# Reading a minibinder interface on a Bacillaceae GAF domain, round by round

The patch this binder covers is mixed. A greasy stretch made of a strand and a neighbouring helix sits beside a more polar rim with acidic residues and histidines, and a glycine-containing loop borders both. The target is a GAF domain-containing protein from Bacillaceae, and the binder is an 86-residue helical minibinder. Everything below, structures and outcomes alike, was computed by a model scoring the interface; nothing was measured in a lab.

Target: MGKADLLETVRCELGLILQDAKSKNECYDRVIQVLKAYIPHYKTILMYLTDETSFQYYKHEGNVEGMNLEAIPFGEGMLSNVAARGEISCEFEPSGQLIFIPFYHGHHLVGELLIKTTQYVDQEEICFIKYIQKILNQVPIV

Starting binder: MKKLSKKAVERLSRAASRFDFRRPGESLSDEEIEELAREGGYDPSLSASENVENLHEALKGVKLSREQKRDIIQLFAFLVLYLNNR

Computed backbone of the complex, before any changes:
């Protein structure tokens, strides 16, 4: 299976989440699960959700060694820098990239999804990552 | 410890309701950023997280919804990060 066919398959699976999931948390859980299960070079999928003053660890799949799973106050670290830029960020690491995907409800930030990948992100994958953000932006917040 | 004036609360709340976190750099001029940070009690001798926690404490007694307070805090975090990093 080629990369384009793989990414299209995953897009379809992500789209089904919005139809089938029964709660906000099930949506988030299934996004993490699908990405980790289908994409071999995605070694870590890690999500933080905002509370009033911090990014709170929510859930992950894969290796999180060296990652901060405690509350990260607003104003500290890369999660805050990404939020202030308002864009998906792909940060270089020695063996790949760390992708930050902020997602929103209306005007405010709901959370950020982090993906540790062993491959550098190309244009086709950037389009796919934007689709992940689109799915997360559409998760119902009750 | 600082109390927020009624005027500061009103200005911060209005700014937070207009602020689009999806496009933060397009929402406020440098002059607006400096004035709103001052209204929120920004102290450049403190870390960004200390500044944010100070405003969080100041908002606890303010009559605003939980969502309005969250939006003010998210705005203020942006203001502090912008001012600390320029």
């Amino acid at each position: 299976m080629g990369k384009a066919d793989l990414l299209e398959t995953v897009r379809c699976e992500l789209g089904l989440i919005l139809q089938d999931a029964k709660s906000k948390n099930e949506c988030y859980d299934r996004v993490i699960q699908v990405l980790k299960a289908y994409i071999p070079h995605y070694k870590t999928i890690l999500m933080y959700l905002t509370d009033e003053t911090s990014f709170q660890y929510y859930k992950h799949e894969g290796n999180v060694e060296g990652m901060n799973l405690e509350a990260i106050p607003f104003g500290e670290g890369m999660l805050s820098n990404v939020a202030a830029r308002g864009e998906i960020s792909c940060e270089f690491e020695p063996s790949g990239q760390l992708i930050f995907i902020p997602f929103y409800h209306g005007h405010h930030l709901v959370g950020e999804l982090l993906i540790k990948t062993t491959q550098y992100v190309d244009q086709e994958e950037i389009c796919f990552i934007k689709y992940i953000q689109k799915i997360l932006n559409q998760v119902p917040i009750v | 410890m600082k109390k927020l004036s009624k005027k500061a609360v009103e200005r911060l709340s209005r700014a937070a309701s207009r602020f689009d976190f999806r496009r933060p750099g397009e929402s406020l001029s440098d002059e607006e950023i400096e004035e709103l940070a001052r209204e929120g009690g920004y102290d450049p001798s403190l870390s960004a997280s200390e500044n944010v926690e100070n405003l969080h404490e100041a908002l606890k007694g303010v009559k605003l919804s939980r969502e309005q307070k969250r939006d003010i805090i998210q705005l203020f975090a942006f203001l502090v990060l912008y001012l600390n990093n320029r």

On the target, Y104, H108 and L109 lie on strands, with H107 in the loop between them. A83 and A84 are on a helix, F74, G75 and E76 form a loop, and E52 and T53 sit in another. The binder met this surface with a loop around F21 and with its helices 3 and 4. Each round below changed the parent sequence, meaning the best design so far.

## The binder loop at Y104 and H107

Round 1 combined F21L, S49D, R66V and R70M. In the parent sequence, F21 packed against the target's Y104, H107 and H108 and shared a backbone-to-backbone hydrogen bond with H107. S49 hydrogen-bonded to E76, R66 formed a salt bridge with E52, and R70 hydrogen-bonded to H108. Here's my read on the set: probably a large loss in affinity, so the parent stayed. In the model, L21 made only slight contacts, D49 sat close to E76 with the same negative charge, and V66 could no longer pair with E52. M70 still lay against H108, without the hydrogen bond. Losing polar and charged partners probably hurt, but four changes at once can't be separated.

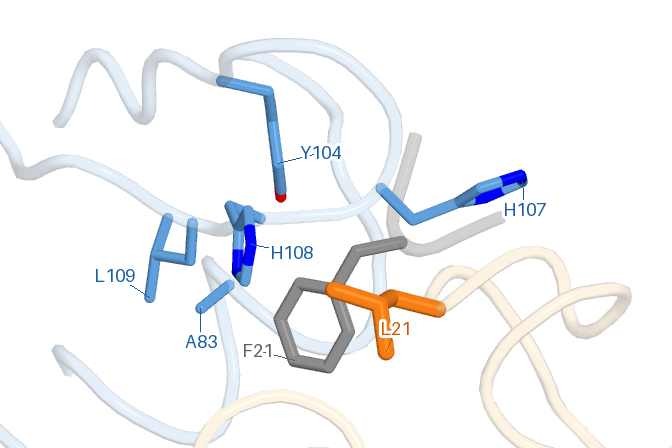
Close-up of F21L with target residues A83, Y104, H107, H108 and L109; the old side chain is gray, the new one orange and the target's residues blue. The close-ups each come from a single predicted structure, whose polar contacts are dashed; the discussion ignores those that don't recur across predictions.

Round 2 took position 21 alone, with F21Y. The phenylalanine's contacts were those just described. Applied to this binder, F21Y was predicted to be detrimental to binding the target, and it was not kept. Y21 still packed on Y104 and H107, but lost its contact with H108 and the backbone hydrogen bond to H107. A likely reason is that the added hydroxyl was a poor match for a mostly nonpolar spot.

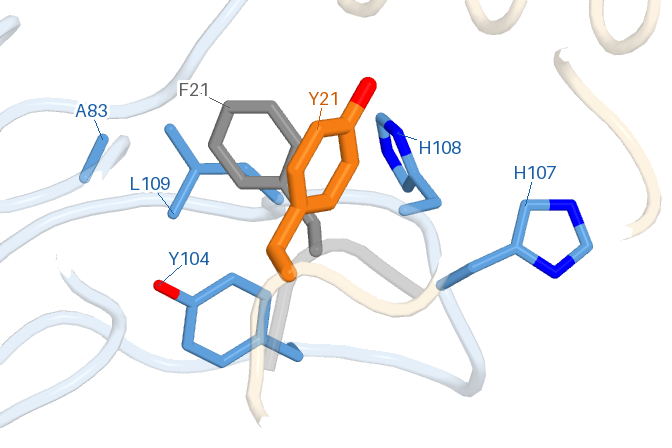
Close-up of F21Y with target residues A83, Y104, H107, H108 and L109.

Round 3 put a larger aromatic at the same place, F21W, together with I73V and A77I on helix 4. I73 had packed on the target's T53 and F74, while A77 only grazed F74. Following these three substitutions, predicted binding to the target was enhanced, and the trio became the new parent sequence. W21 reached A83, Y104, H108 and L109, and I77 now packed on F74, whereas V73 made lighter contact than the isoleucine had. The extra nonpolar surface at 21 and 77 may have helped, though the round doesn't show which change mattered.

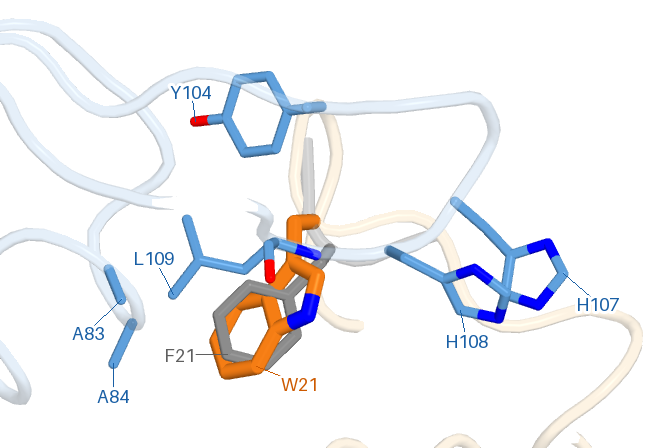
Close-up of F21W with target residues A83, A84, Y104, H107, H108 and L109.

## Helices 3 and 4, and the loop again

Round 4 joined A48R, R66E and D71E. In the parent, A48 rested on the target's G75, R66 was only lightly in touch with E52, and D71 just reached H107 and H108. Predicted binding after this set was far worse than that of the parent sequence, which therefore stayed. R48 did gain a hydrogen bond to the backbone of G75, but E66 had no lasting contact with the target, and R70 swapped its hydrogen bond to H108 for ones to T50. Putting a negative charge at 66, near the acidic E52, was probably unhelpful, although the three effects are tangled together.

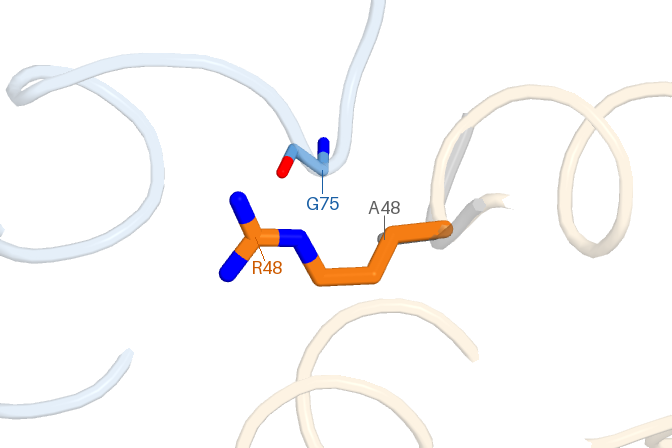
Close-up of A48R with target residue G75.

Round 5 returned to the loop with W21F, now with V73 and I77 in place. The tryptophan had been packing on A83, Y104, H108 and L109. Here's my read on W21F: probably a gain in affinity, and it was carried forward. F21 kept A83, Y104 and L109 and regained the backbone hydrogen bond with H107, while the neighbouring R22 hydrogen-bonded to H107 as well. The smaller ring may simply have fitted better once the helix 4 changes were present.

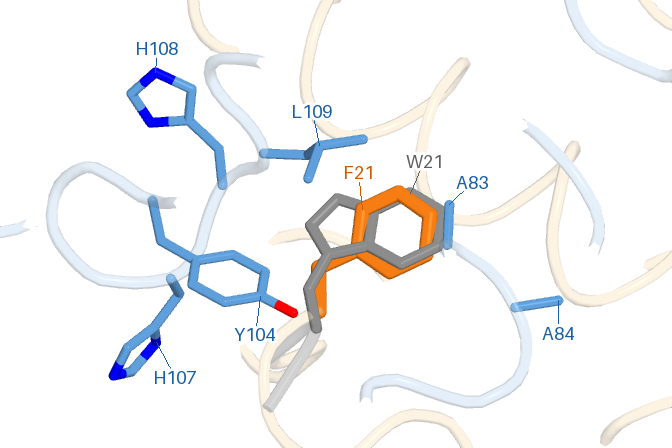
Close-up of W21F with target residues A83, A84, Y104, H107, H108 and L109.

Round 6 changed S13A, S27T and E53Q. S13 and S27 had no lasting contact with the target, and E53 only brushed T53. Applied to this binder, the trio was predicted to be neutral for binding the target, so the parent sequence was left as it was. Q53 made similarly light contact with T53 and P73. Some hydrogen bonds around H107 and G106 were rearranged, with no clear net effect. That fits substitutions made mostly away from the contact surface.

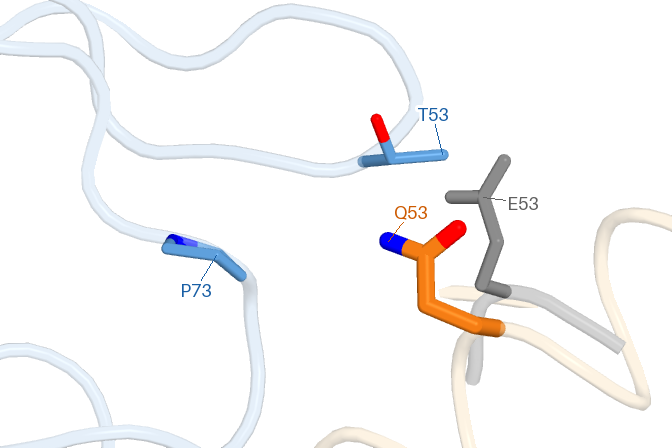
Close-up of E53Q with target residues T53 and P73.

Round 7 isolated D71E, one of the substitutions from round 4. D71 sat near the target's H108 and barely met it. Following D71E, predicted binding to the target was greatly reduced, and the substitution was dropped. E71 had no lasting contact, R70 again turned to T50, and R22 lost its hydrogen bond to H107. The charge was unchanged, so the longer side chain is the likely culprit, perhaps by disturbing its neighbours. The contacts alone don't explain so large a drop. It does suggest that D71E accounted for at least part of the round 4 result.

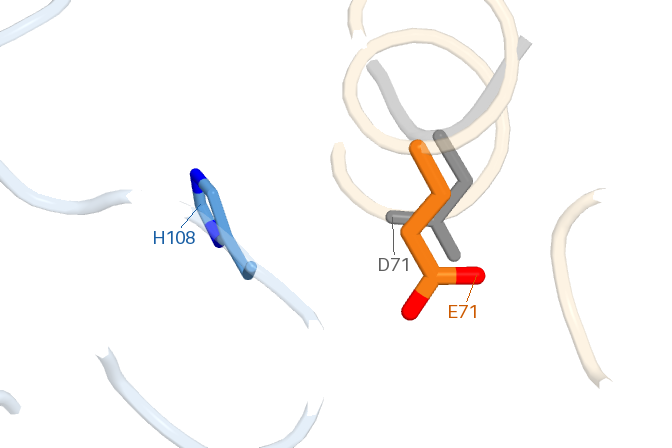
Close-up of D71E with target residue H108.

## Helix 4 over F74, S80 and A84

Round 8 grouped E39D, E53Q, I77M and F78Y. E39 was off the interface, E53 grazed T53, I77 packed on the target's F74, and F78 packed on A84. Predicted binding after this set was better than that of the parent sequence, and all four were carried forward. M77 reached S80 as well as F74, and Y78 stayed on A84. The loop also shifted its hydrogen bonds: F19 now made one to H107 through its own backbone, and the side chain of R22 made one to the backbone of G106. Methionine's longer nonpolar chain may have covered more of the surface, but no single change can claim the gain.

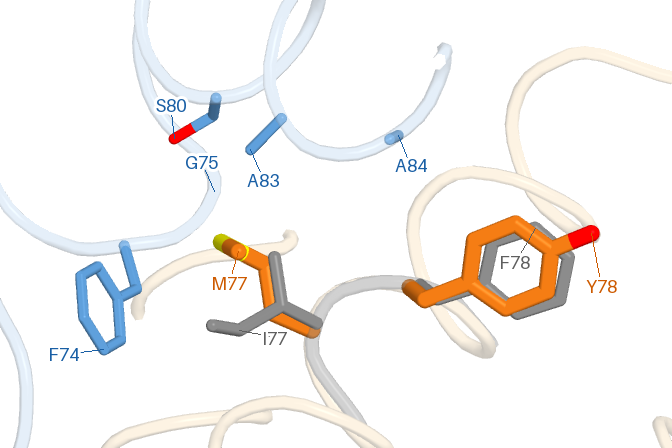
Close-up of I77M and F78Y with target residues F74, G75, S80, A83 and A84.

Round 9 tried R38A, R70Q, F76M and V80A. Only R70 touched the target steadily, with a hydrogen bond to H108 and packing against it. Here's my read on this group: probably no real difference, so the parent was retained. Q70 still lay against H108 and also met E52, while D71 picked up a hydrogen bond to H108. Glutamine is polar too, which may be why it was tolerated, unless another change in the group offset a cost.

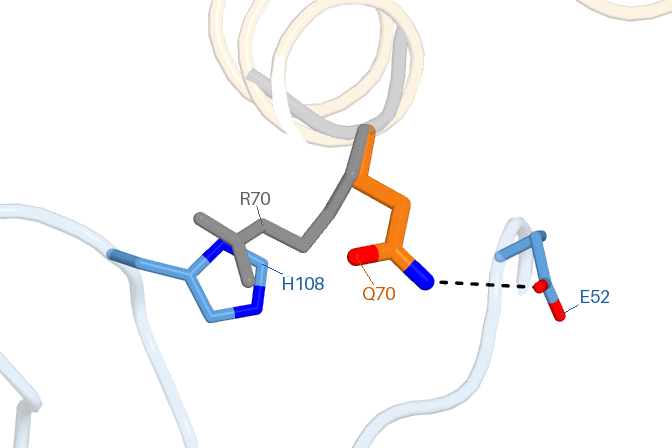
Close-up of R70Q with target residues E52 and H108.

## Helix 3 at F74 and G75, with its loop and helix 4 neighbours

Round 10 brought F19Q, A48S and V52R. F19 held H107 through a backbone hydrogen bond, A48 packed on G75, and V52 packed on the target's F74. Applied to this binder, the combination was predicted to be highly detrimental to binding the target, and the parent stayed. The model could not settle on a reliable placement, so there are no new contacts to interpret. Placing a charged arginine where valine had met the phenylalanine ring is a plausible cause, but the other two changes can't be ruled out.

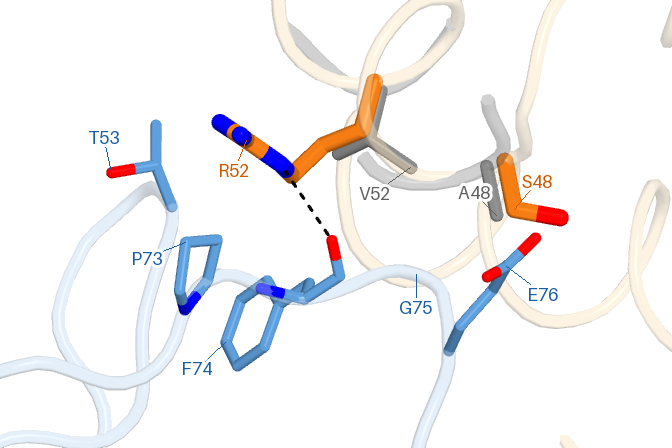
Close-up of V52R and A48S with target residues T53, P73, F74, G75 and E76.

Round 11 set A48F, V52A, V73I and Q74D together. A48 again faced G75, V52 and V73 packed on F74, and Q74 packed on L109 and hydrogen-bonded to its backbone. Following these substitutions, predicted binding to the target was strongly reduced, and none was kept. Once more the binder had no trustworthy position in the model. The much bulkier phenylalanine at 48 could have crowded the surface near G75, though that is only one candidate among four.

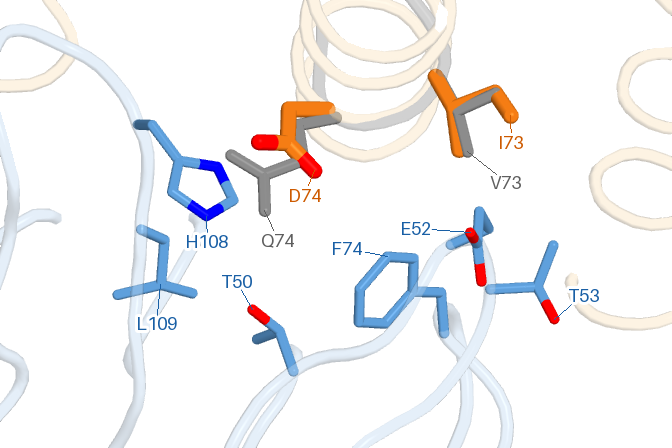
Close-up of Q74D and V73I, with the variant laid onto the earlier design's pose, and target residues T50, E52, T53, F74, H108 and L109.

Round 12 went back to the loop with F21I. F21 was packing on A83, A84, Y104 and L109. Predicted binding after F21I was on par with that of the parent sequence, which was left unchanged. I21 kept Y104 and L109, touched H108, and shared a backbone hydrogen bond with H107, while the contacts with the two alanines went. Isoleucine is also bulky and nonpolar, so an aromatic ring doesn't appear essential here.

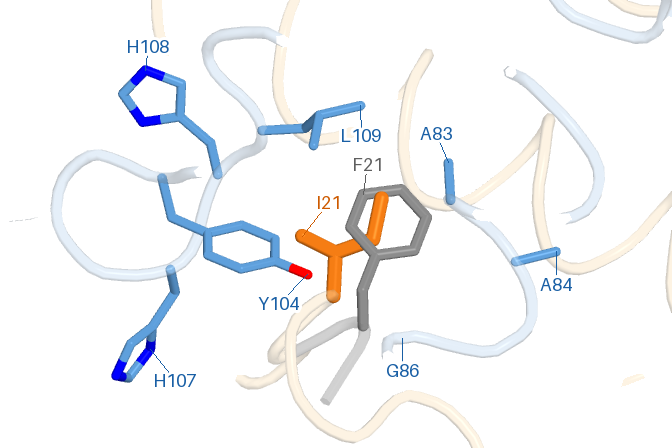
Close-up of F21I with target residues A83, A84, G86, Y104, H107, H108 and L109.

## The rim at E52, E76 and H108

Round 13 paired H56R with V73I and M77A. H56 packed on the target's E52 and T53, V73 on F74, and M77 on F74 and S80. Here's my read on the three: probably a large loss in affinity, and the parent held. R56 kept T53 but not its packing on E52, I73 gained T53, and A77 no longer reached S80. Trimming methionine to alanine removed nonpolar surface, which may have contributed, but the set doesn't apportion blame.

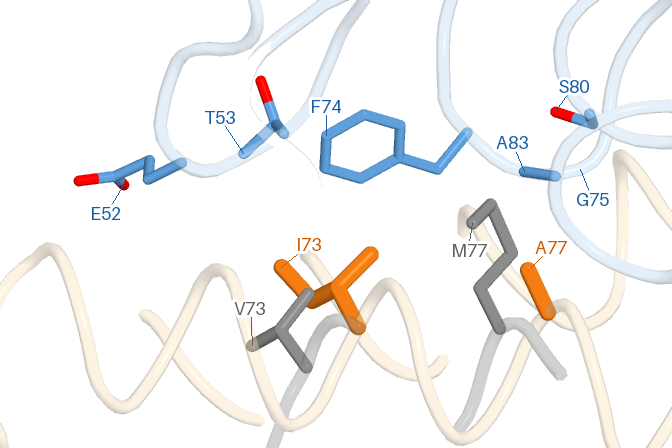
Close-up of M77A and V73I with target residues E52, T53, F74, G75, S80 and A83.

Round 14 tested position 56 alone, with H56K, starting from the same histidine contacts with E52 and T53. Applied to this binder, H56K was predicted to be detrimental to binding the target, so the histidine remained. K56 formed a salt bridge with E52 and still packed on T53, which looks favourable on paper. Elsewhere, D20 lost its packing on H107 and R22 its hydrogen bond to G106. The local contacts don't explain the loss; evidently the new charge pair wasn't enough to make up for it.

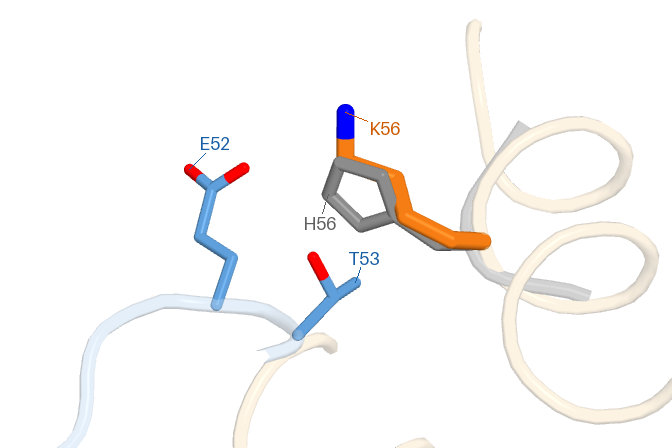
Close-up of H56K with target residues E52 and T53.

Round 15 was S49Y. S49 hydrogen-bonded to the target's E76 and packed against it. Following S49Y, predicted binding to the target was reduced, and the serine was kept. Y49 packed on P73 instead and no longer touched E76. The larger side chain probably couldn't occupy the serine's place beside the glutamate.

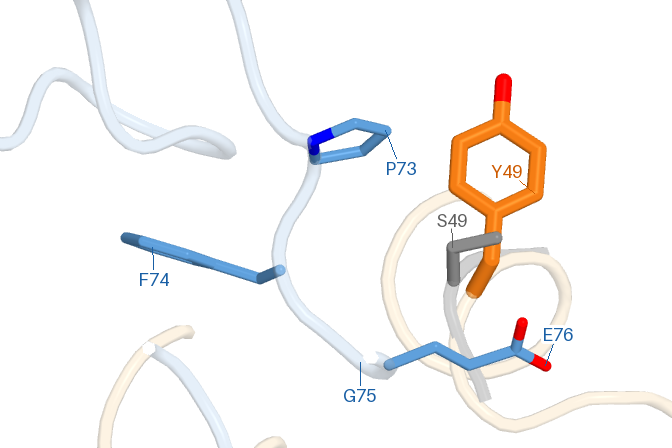
Close-up of S49Y with target residues P73, F74, G75 and E76.

Round 16 was R70Y, replacing the arginine that packed on and hydrogen-bonded to H108. Predicted binding after R70Y was worse than that of the parent sequence, so R70 stayed. Y70 hydrogen-bonded to T50 and to the backbone of L109 and packed on D51, E52 and H108. Those contacts don't account for the loss. A rigid aromatic may suit this spot less well than a flexible polar chain.

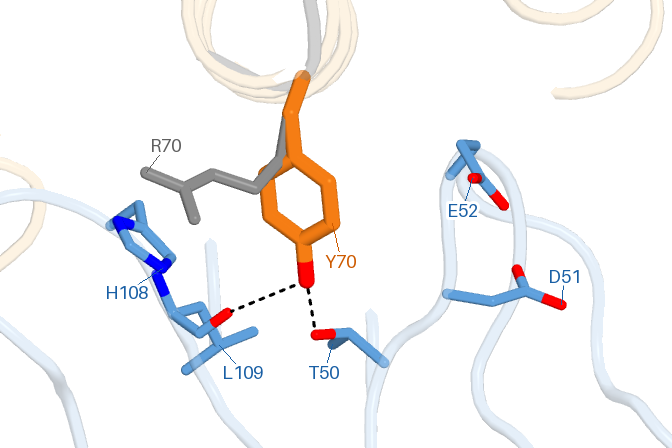
Close-up of R70Y with target residues T50, D51, E52, H108 and L109.

Round 17 combined R18Q, F19L and V73M. R18 barely reached H107, F19 made its backbone hydrogen bond there, and V73 packed on F74. Here's my read on this trio: probably a large loss in affinity, and the parent was retained. L19 kept only a faint contact with H107, M73 drifted to light contact with E52 and T53, and F21 lost its packing on A83 and Y104. The longer methionine may have fitted poorly over F74, but the loop changes are just as suspect.

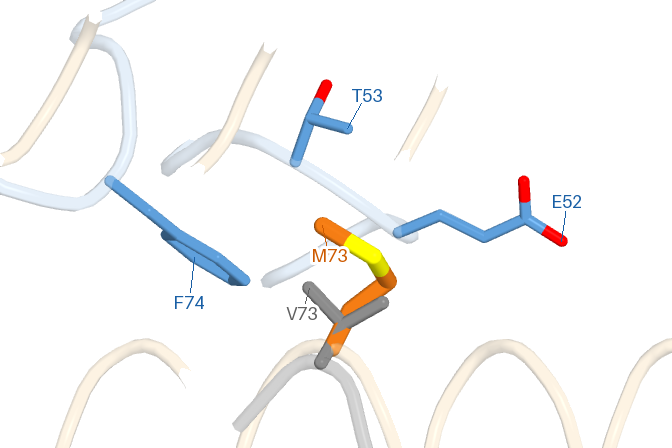
Close-up of V73M with target residues E52, T53 and F74.

## The whole interface

The overall best was the design from round 8, predicted to bind far better than the starting one. It differed from the start by E39D, E53Q, I73V, A77M and F78Y, with phenylalanine back at position 21.

Best design: MKKLSKKAVERLSRAASRFDFRRPGESLSDEEIEELARDGGYDPSLSASENVQNLHEALKGVKLSREQKRDIVQLFMYLVLYLNNR

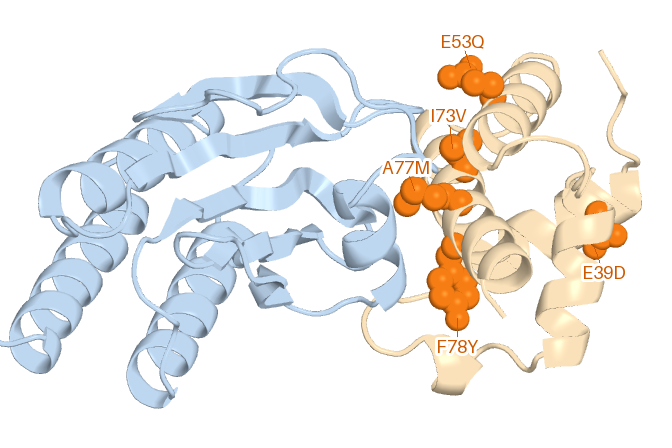
The whole final complex, with the target pale blue, the binder pale orange, and the side chains that differ from the start shown as orange spheres.

## What this target wants from a binder

The predictions favor a bulky, nonpolar side chain at binder position 21, against the target's Y104 and L109. Phenylalanine and isoleucine scored alike there, tyrosine was worse, and tryptophan gave way to phenylalanine once helix 4 had changed. On helix 4, they favor a nonpolar residue longer than alanine at 77, covering F74 and S80, and valine at 73, although both lessons come from grouped substitutions. Tyrosine at 78, over A84, arrived in a favorable group and was never tested alone.

Around the rim, the clearest advice is to keep D71, S49 and H56. Even a one-carbon extension at 71 was predicted to be very costly, serine suited the spot beside E76 better than tyrosine, and lysine at 56 didn't pay off despite pairing with E52. At 70, facing H108, a flexible polar chain looks preferable: arginine was better than tyrosine, and glutamine was tolerated within a group.

The remaining points are more tentative. Arginine at 66 can pair with E52, and both replacements appeared in groups that lost heavily. The same is true of small A48 by G75, nonpolar V52 over F74, Q74 at L109, and F19, which holds H107 through its backbone. The cautious course is to leave those alone, avoid adding negative charge near E52 and E76, avoid bulk near G75, and change one position at a time when the cause matters.